The target is a TetR/AcrR family transcriptional regulator from Cellvibrionales.

Target sequence: MVQPRKTPKQARAKQRVADILAAAETLLANEGYDNFSTNRVAKDANINIASLYQYFPNKEALVYAINRKMLDEVIEGCKRYEGLMPTLSWEQLFDLMEKELITDTHHVKLVRALDYAIYTNEDLMAMELEHEQRIAEFYARMFTFYGSKWPQHSLLNSGRLIYKINNISYYDLGHLSKEDQQESLQIYEQHIKSLIEKIINQPKP

Starting binder sequence: ELYKTPVGELADVLLKYAQKIRATKKAKKAREIVKGFNKEIGETFNKLAPSADGLKLSAMQFVQQLGVDYQNEQLKEIEAAE

Predicted complex (target, then binder):
Amino acid sequence: MVQPRKTPKQARAKQRVADILAAAETLLANEGYDNFSTNRVAKDANINIASLYQYFPNKEALVYAINRKMLDEVIEGCKRYEGLMPTLSWEQLFDLMEKELITDTHHVKLVRALDYAIYTNEDLMAMELEHEQRIAEFYARMFTFYGSKWPQHSLLNSGRLIYKINNISYYDLGHLSKEDQQESLQIYEQHIKSLIEKIINQPKP
Amino acid sequence: ELYKTPVGELADVLLKYAQKIRATKKAKKAREIVKGFNKEIGETFNKLAPSADGLKLSAMQFVQQLGVDYQNEQLKEIEAAE
């Protein structure tokens, strides 16, 4: 069955939105929230400001779209990890997940740039809470796949806890030297692996 | 279009070929899949390696080795069963 064709106007609009978001994402990651403006985004995307406002009426709309895209990318990564569960031990899967997080400097820059805005904007906070739930559900499925017998609500609580500790361990420590960050991550890794082992292999206390 | 990390791109190749080799019990097909994996993972690695720092390169090598080991283990099992 033949798919409906997009109109030339729809294709140009899609490309323009993509170009705007790419420029905005780069500006935000490299220069931070305080240096982020709609005028700068329009300049970097090579469009006039009126054209930008047709798609994004203000800075907050751009930030919302960037944050949604970033969080959706994390969820796509989780789907990959679920596909790898039959292939990898849970230790190998965890190591793969951690290596991607450690090396994703683009993501870290965006998280840091948005840190304050997320906790002072109701729409961004709601998106963060939704994301936390999606990540907790991923962890619960992972623990169940690898043999955990814990009740579902306990698996979700554990997943939310791990997500919160990840945020501290990867994003909130960015002011430390690379050596101090590495030591902190080693301590984190050891303790989280011990927790996961317990969740998978031991009865709930 | 979603952003992908170098580790994520290699993990996508790992997943693709893990699914392919799980879908066959025929040794000839499995050997073709392993050959295809070695080619694609190598090409993907070489595309991404020039822009990778030492930490990224080590992470990429880890993912590549996971895939190589898995493909070889699956091939051995299929050949033994055939």
């Amino acid at each position: 069955m033949v798919q409906p064709r997009k109109t030339p106007k729809q294709a140009r609009a899609k490309q323009r939105v993509a170009d705007i978001l790419a420029a905005a994402e780069t500006l935000l990651a490299n220069e931070g929230y305080d240096n982020f403006s709609t005028n700068r985004v329009a300049k970097d995307a090579n469009i006039n400001i009126a054209s930008l406002y047709q798609y994004f009426p203000n800075k907050e709309a751009l930030v919302y779209a960037i944050n949604r895209k970033m969080l959706d990318e994390v969820i796509e990564g989780c789907k990959r990890y679920e596909g790898l569960m039959p292939t990898l031990s849970w230790e190998q899967l965890f190591d793969l997940m951690e290596k991607e997080l450690i090396t994703d400097t683009h993501h870290v820059k965006l998280v840091r740039a948005l840190d304050y805005a997320i906790y002072t904007n109701e729409d961004l906070m709601a998106m963060e809470l939704e994301h936390e739930q999606r990540i907790a559900e991923f962890y619960a499925r992972m623990f169940t796949f690898y043999g955990s017998k814990w009740p579902q609500h306990s698996l979700l609580n554990s997943g939310r806890l791990i997500y919160k500790i990840n945020n501290i361990s990867y994003y909130d420590l960015g002011h430390l030297s690379k050596e101090d960050q590495q030591e902190s991550l080693q301590i984190y890794e050891q303790h989280i692996k011990s927790l996961i082992e317990k969740i998978i292999n031991q009865p709930k206390p | 279009e979603l952003y992908k990390t170098p580790v994520g791109e290699l993990a996508d190749v790992l997943l693709k070929y893990a699914q392919k080799i799980r879908a066959t019990k025929k040794a000839k097909k499995a050997r073709e899949i392993v050959k295809g994996f070695n080619k694609e993972i190598g090409e993907t690695f070489n595309k991404l390696a020039p822009s990778a720092d030492g930490l990224k390169l080590s992470a990429m090598q880890f993912v590549q080795q996971l895939g190589v080991d898995y493909q070889n283990e699956q091939l051995k099992e299929i050949e033994a069963a055939e």

All structures and outcomes below are computed predictions rather than measurements, and real binding may differ.

The first candidate is D12→Q + L66→W. Binder D12, in helix 1, forms a salt bridge with target R80, while L66, in helix 3, rests against target L88 and Q92. The pair is computed to be strongly unfavorable, and no reliable binding arrangement emerges. Losing the charge pair or crowding in a tryptophan could each be responsible.

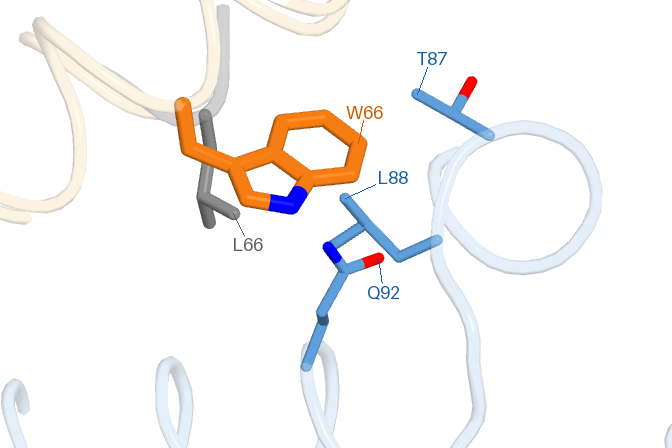
L66→W laid onto the earlier pose near target T87, L88 and Q92, with the old side chain gray, the new one orange and target residues blue. Only one of the repeated predictions is pictured each time, with dashes for its possible hydrogen bonds; a bond that most other predictions lack is treated as absent in the text.

Y3→S + L15→F alters a loop tyrosine that touches target H106 and hydrogen-bonds through its backbone to target E73, along with a helix 1 leucine lying on target R80, G83 and L84. This is computed to be highly unfavorable, leaving the binder's placement uncertain. Serine may offer too little surface, or phenylalanine may fit poorly against the target helix.

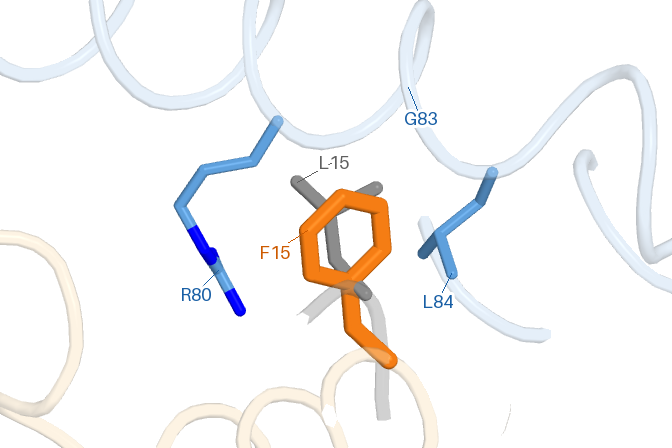
L15→F beside target R80, G83 and L84.

V7→H replaces a helix 1 valine that contacts target E100. The result is computed to be strongly unfavorable, with no dependable docking. A polar ring probably fits badly in space occupied by a compact aliphatic group.

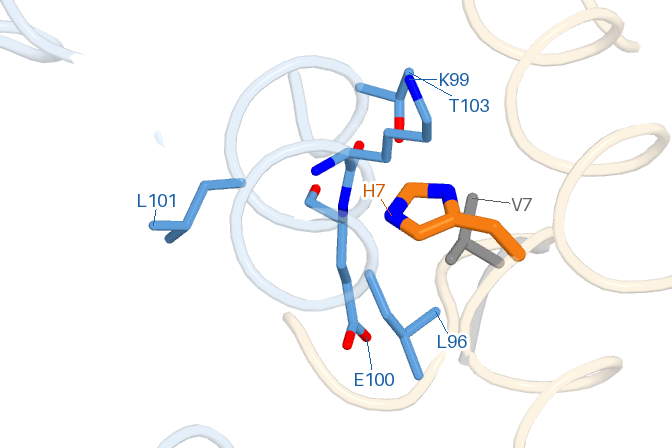
V7→H on the earlier pose, with target L96, K99, E100, L101 and T103.

A18→F enlarges a helix 1 residue that sits against target T87, and is computed to be unfavorable by a wide margin. The ring reaches target L84 as well as T87, but the binder shifts: its L14, L55 and F62 lose target L84, T103 and L96, respectively. The added bulk seems to pry apart packing elsewhere.

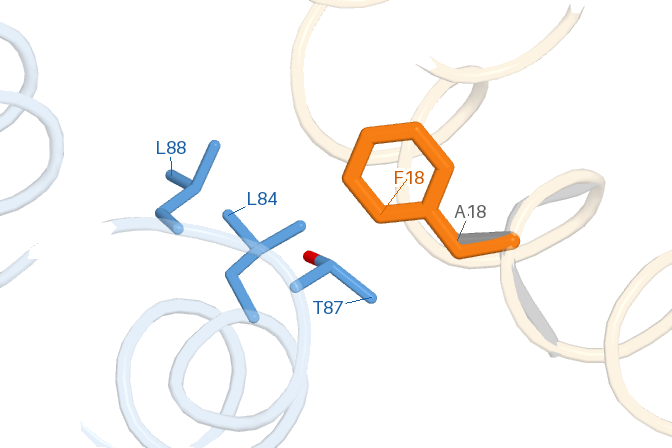
A18→F with target L84, T87 and L88.

A11→Q changes the helix 1 alanine nestled against target R80 and L96. It is computed to be very unfavorable, and the complex cannot be modelled with confidence. There is probably little room here for a long polar side chain.

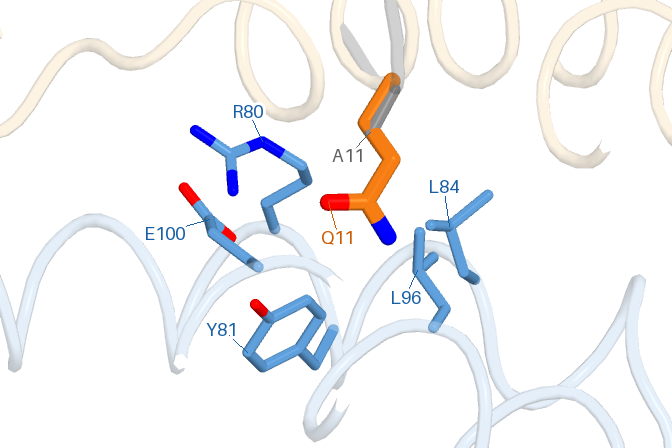
A11→Q superimposed on the earlier pose, among target R80, Y81, L84, L96 and E100.

G8→A adds a methyl group in helix 1, where the glycine backbone hydrogen-bonds to target R80. The change is computed to be favorable and starts a new running best. Alanine only grazes target R80 and E100, and binder L15 loses its contact with R80. The contacts do not explain the gain, which may reflect alanine's greater helix propensity.

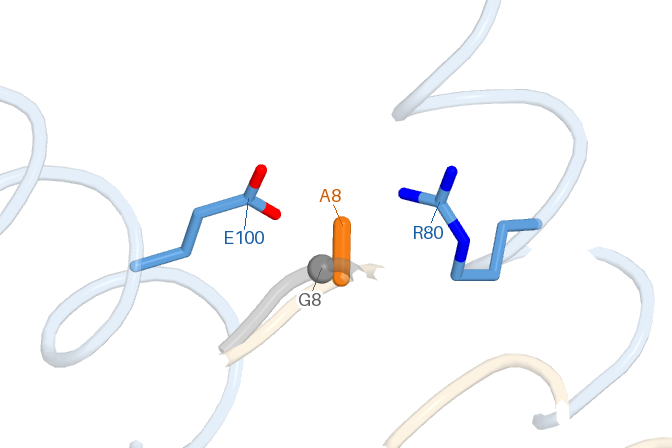
G8→A near target R80 and E100.

In helix 3, A59→W replaces an alanine facing target K99. This candidate is computed to be strongly unfavorable. Tryptophan spreads over target D95, K99 and T103, while binder F62 and V63 both come away from target L96. The large ring likely props the helix off that hydrophobic contact.

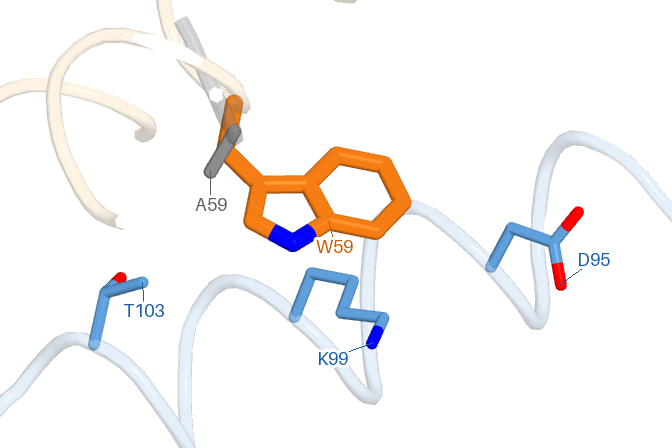
A59→W against target D95, K99 and T103.

E1→D + L14→V shortens both the terminal glutamate, which in the running best forms a salt bridge with target K14, and a helix 1 leucine touching target L84. Together they are computed to be about neutral and are not kept. D1 only brushes target K14 and K69, and V14 scarcely reaches target L84. Binder L2 gains target D72, while binder V63 loses target L96. Neither shortened residue appears to need its full reach.

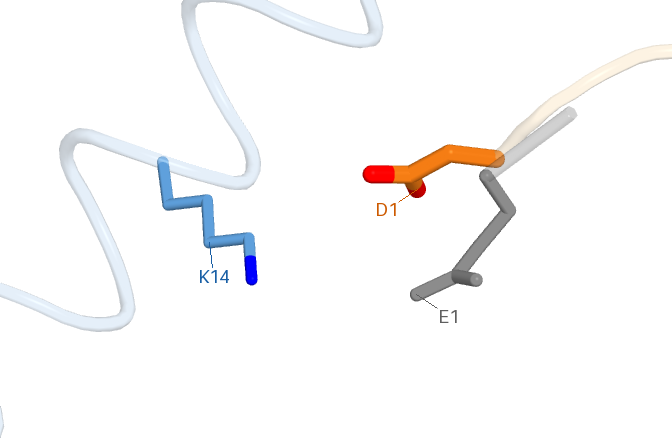
E1→D beside target K14.

R22→Q changes a helix 1 arginine that hydrogen-bonds to target T87 in the running best. It is computed to be favorable and is carried forward. Glutamine keeps the hydrogen bond, so the contacts offer no clear explanation, though a shorter, neutral side chain may make it at less cost in flexibility.

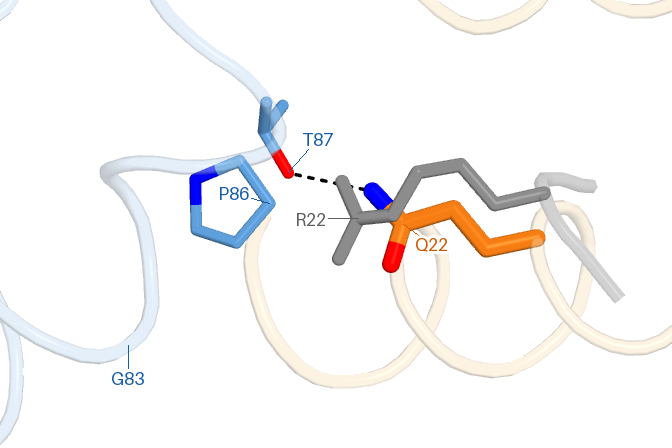
R22→Q with target G83, P86 and T87.

F62→T removes a helix 3 ring that covers target D95, L96 and K99. The outcome is computed to be unfavorable. Threonine retains only K99, suggesting that the ring's breadth matters, particularly its reach to the hydrophobic L96.

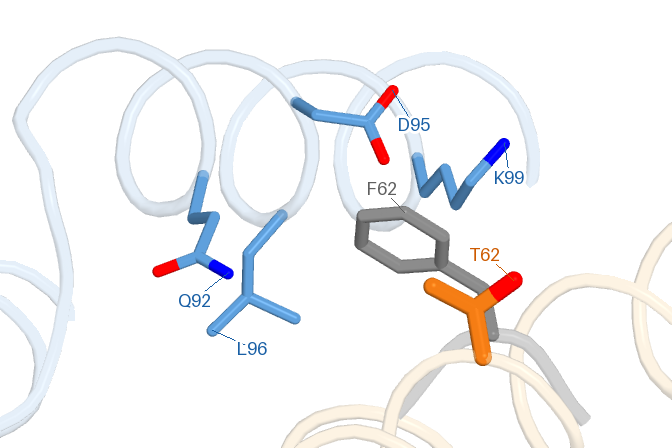
F62→T near target Q92, D95, L96 and K99.

A11→P revisits the helix 1 alanine, which now contacts target R80. Proline is computed to be highly unfavorable and yields no trustworthy complex. It lacks the backbone NH that a helix needs and probably distorts this closely packed turn.

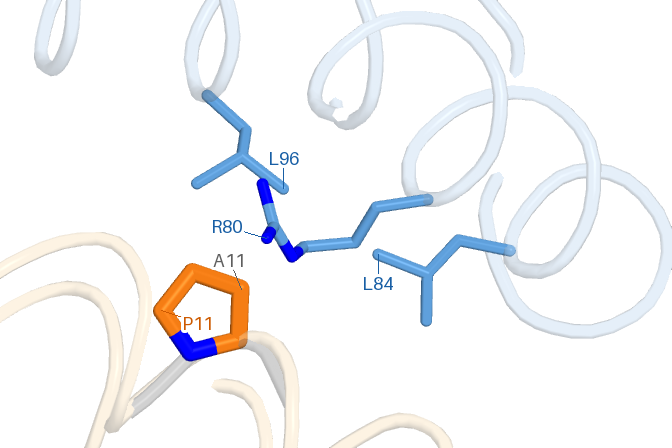
A11→P placed on the earlier pose, with target R80, L84 and L96.

L2→E + V7→I combines changes to the loop leucine lying across target D72, E73 and E76 and the valine next to target E100. The combination is computed to be strongly unfavorable. I7 still touches target E100, but E2 finds no stable partner and binder Y3 loses its backbone hydrogen bond to target E73. Repulsion between glutamate and the acidic patch is plausible, although isoleucine may also contribute.

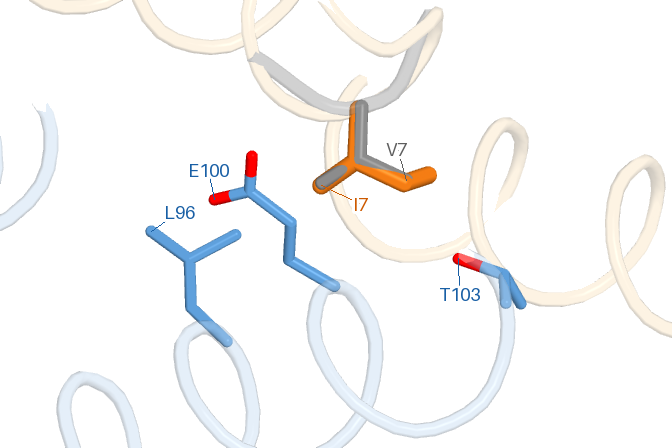
V7→I with target L96, E100 and T103.

A59→P, at the helix 3 alanine against target K99, is computed to be very unfavorable. No convincing bound arrangement remains. Proline likely disrupts the helix, and together with the tryptophan result this points to a need for a small, helix-forming residue.

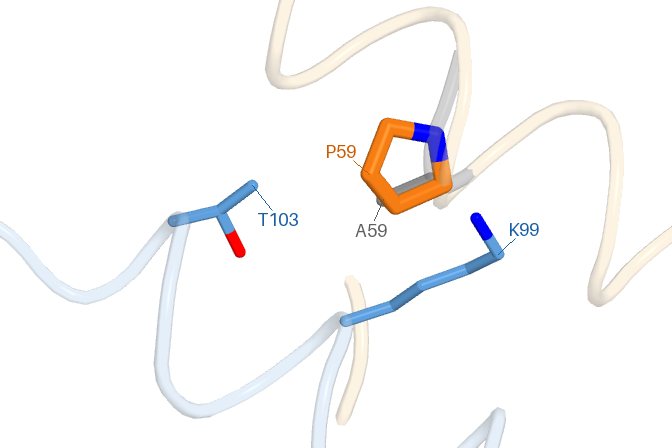
A59→P overlaid on the earlier pose, beside target K99 and T103.

L2→I + F62→M changes the leucine on target D72, E73 and E76 and the phenylalanine on target D95, L96 and K99. These are computed to be strongly unfavorable together, with the binder's position unresolved. Both remain hydrophobic, so side-chain shape probably matters at one site or both.

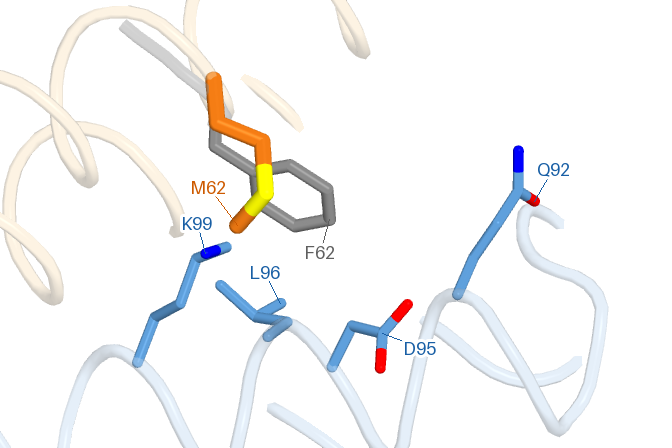
F62→M on the earlier pose, near target Q92, D95, L96 and K99.

Y3→R + K56→M replaces the loop tyrosine whose backbone bonds to target E73 and a helix 3 lysine that just skims target T103. Computed to be favorable, this candidate becomes the running best. R3 keeps the backbone bond, forms salt bridges with target E73 and D104, and lies against target H106, while M56 settles onto target T103. Charge complementarity and closer nonpolar packing may both help, but their shares cannot be separated.

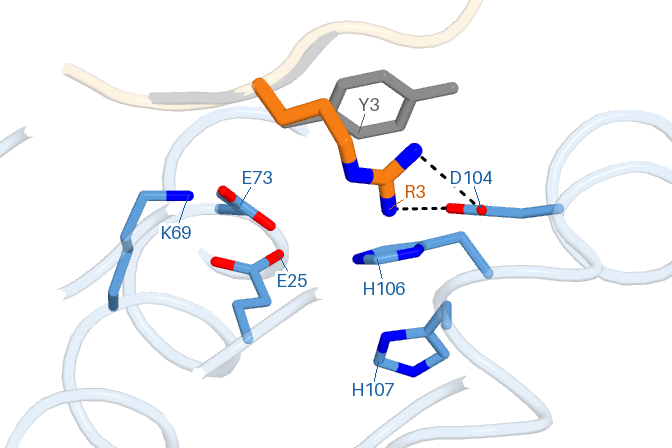
Y3→R among target E25, K69, E73, D104, H106 and H107.

K4→M removes a positive loop charge that sits close to target R80. The effect is computed to be roughly neutral, and lysine stays. Methionine makes only glancing contact with R80, and the like-charge pairing apparently costs little.

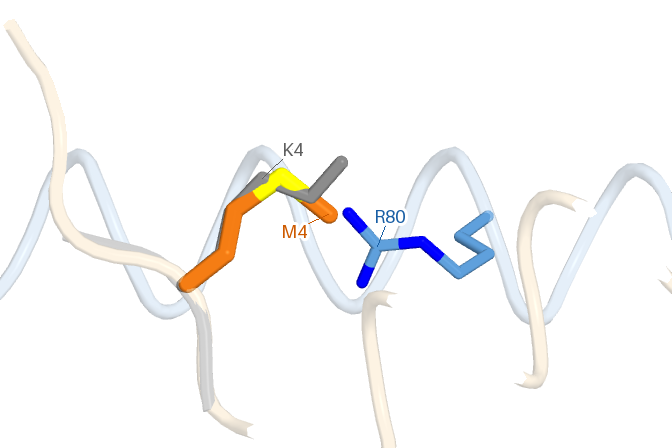
K4→M beside target R80.

T5→S trims a loop threonine that hydrogen-bonds to target E100 and packs against both E100 and target D104. It is computed to make little difference and is not adopted. Serine keeps the hydrogen bond and the D104 contact, although binder R3 loses its salt bridge to target E73. The hydroxyl seems to matter more than the methyl group.

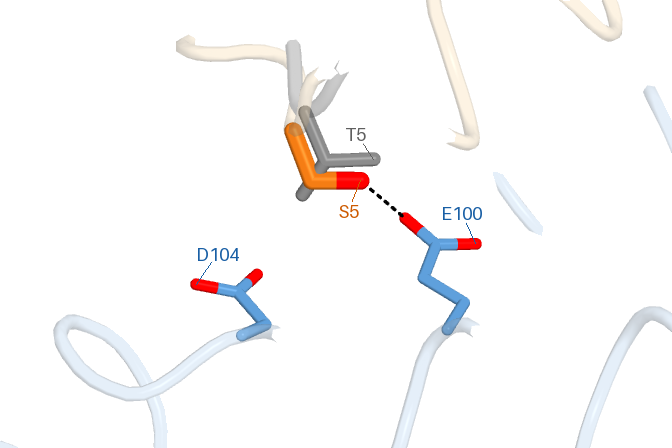
T5→S with target E100 and D104.

The best design overall carries Y3→R + G8→A + R22→Q + K56→M. It is computed to be far more favorable than the start, with a confidently predicted interface.

Final binder sequence: ELRKTPVAELADVLLKYAQKIQATKKAKKAREIVKGFNKEIGETFNKLAPSADGLMLSAMQFVQQLGVDYQNEQLKEIEAAE

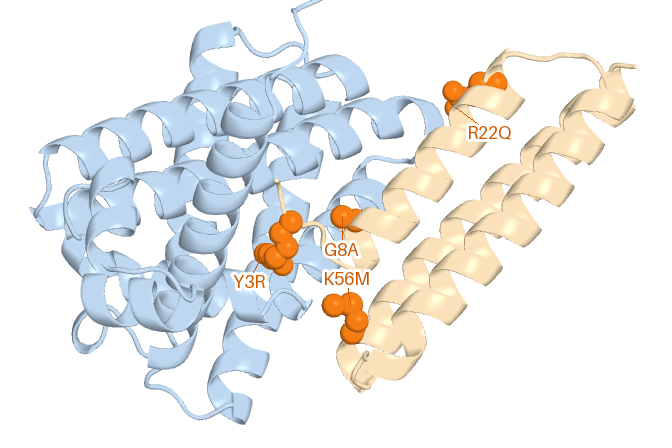
The final complex, with the target pale blue, the binder pale orange and side chains that differ from the start as orange spheres.

Against this target, the predictions favor a binder whose opening loop complements an acidic surface: leucine at position 2 across target D72, E73 and E76, arginine at 3 toward target E73 and D104, and a small hydroxyl residue at 5 for target E100. In helix 1 they favor valine at 7, alanine at 8, 11 and 18, and glutamine at 22 for target T87. In helix 3 they favor alanine at 59 and phenylalanine at 62 over target D95, L96 and K99, with methionine at 56 on target T103.

Support for binder R3 and M56 is joint. Likewise, the case for keeping binder L2, D12 (paired with target R80), L15 and L66 rests on combined changes. Binder positions 1, 4 and 14 appear more tolerant. The predictions argue against large side chains at binder positions 11, 18 and 59, proline at 11 or 59, histidine at 7, a small residue at 62, and probably negative charge at 2.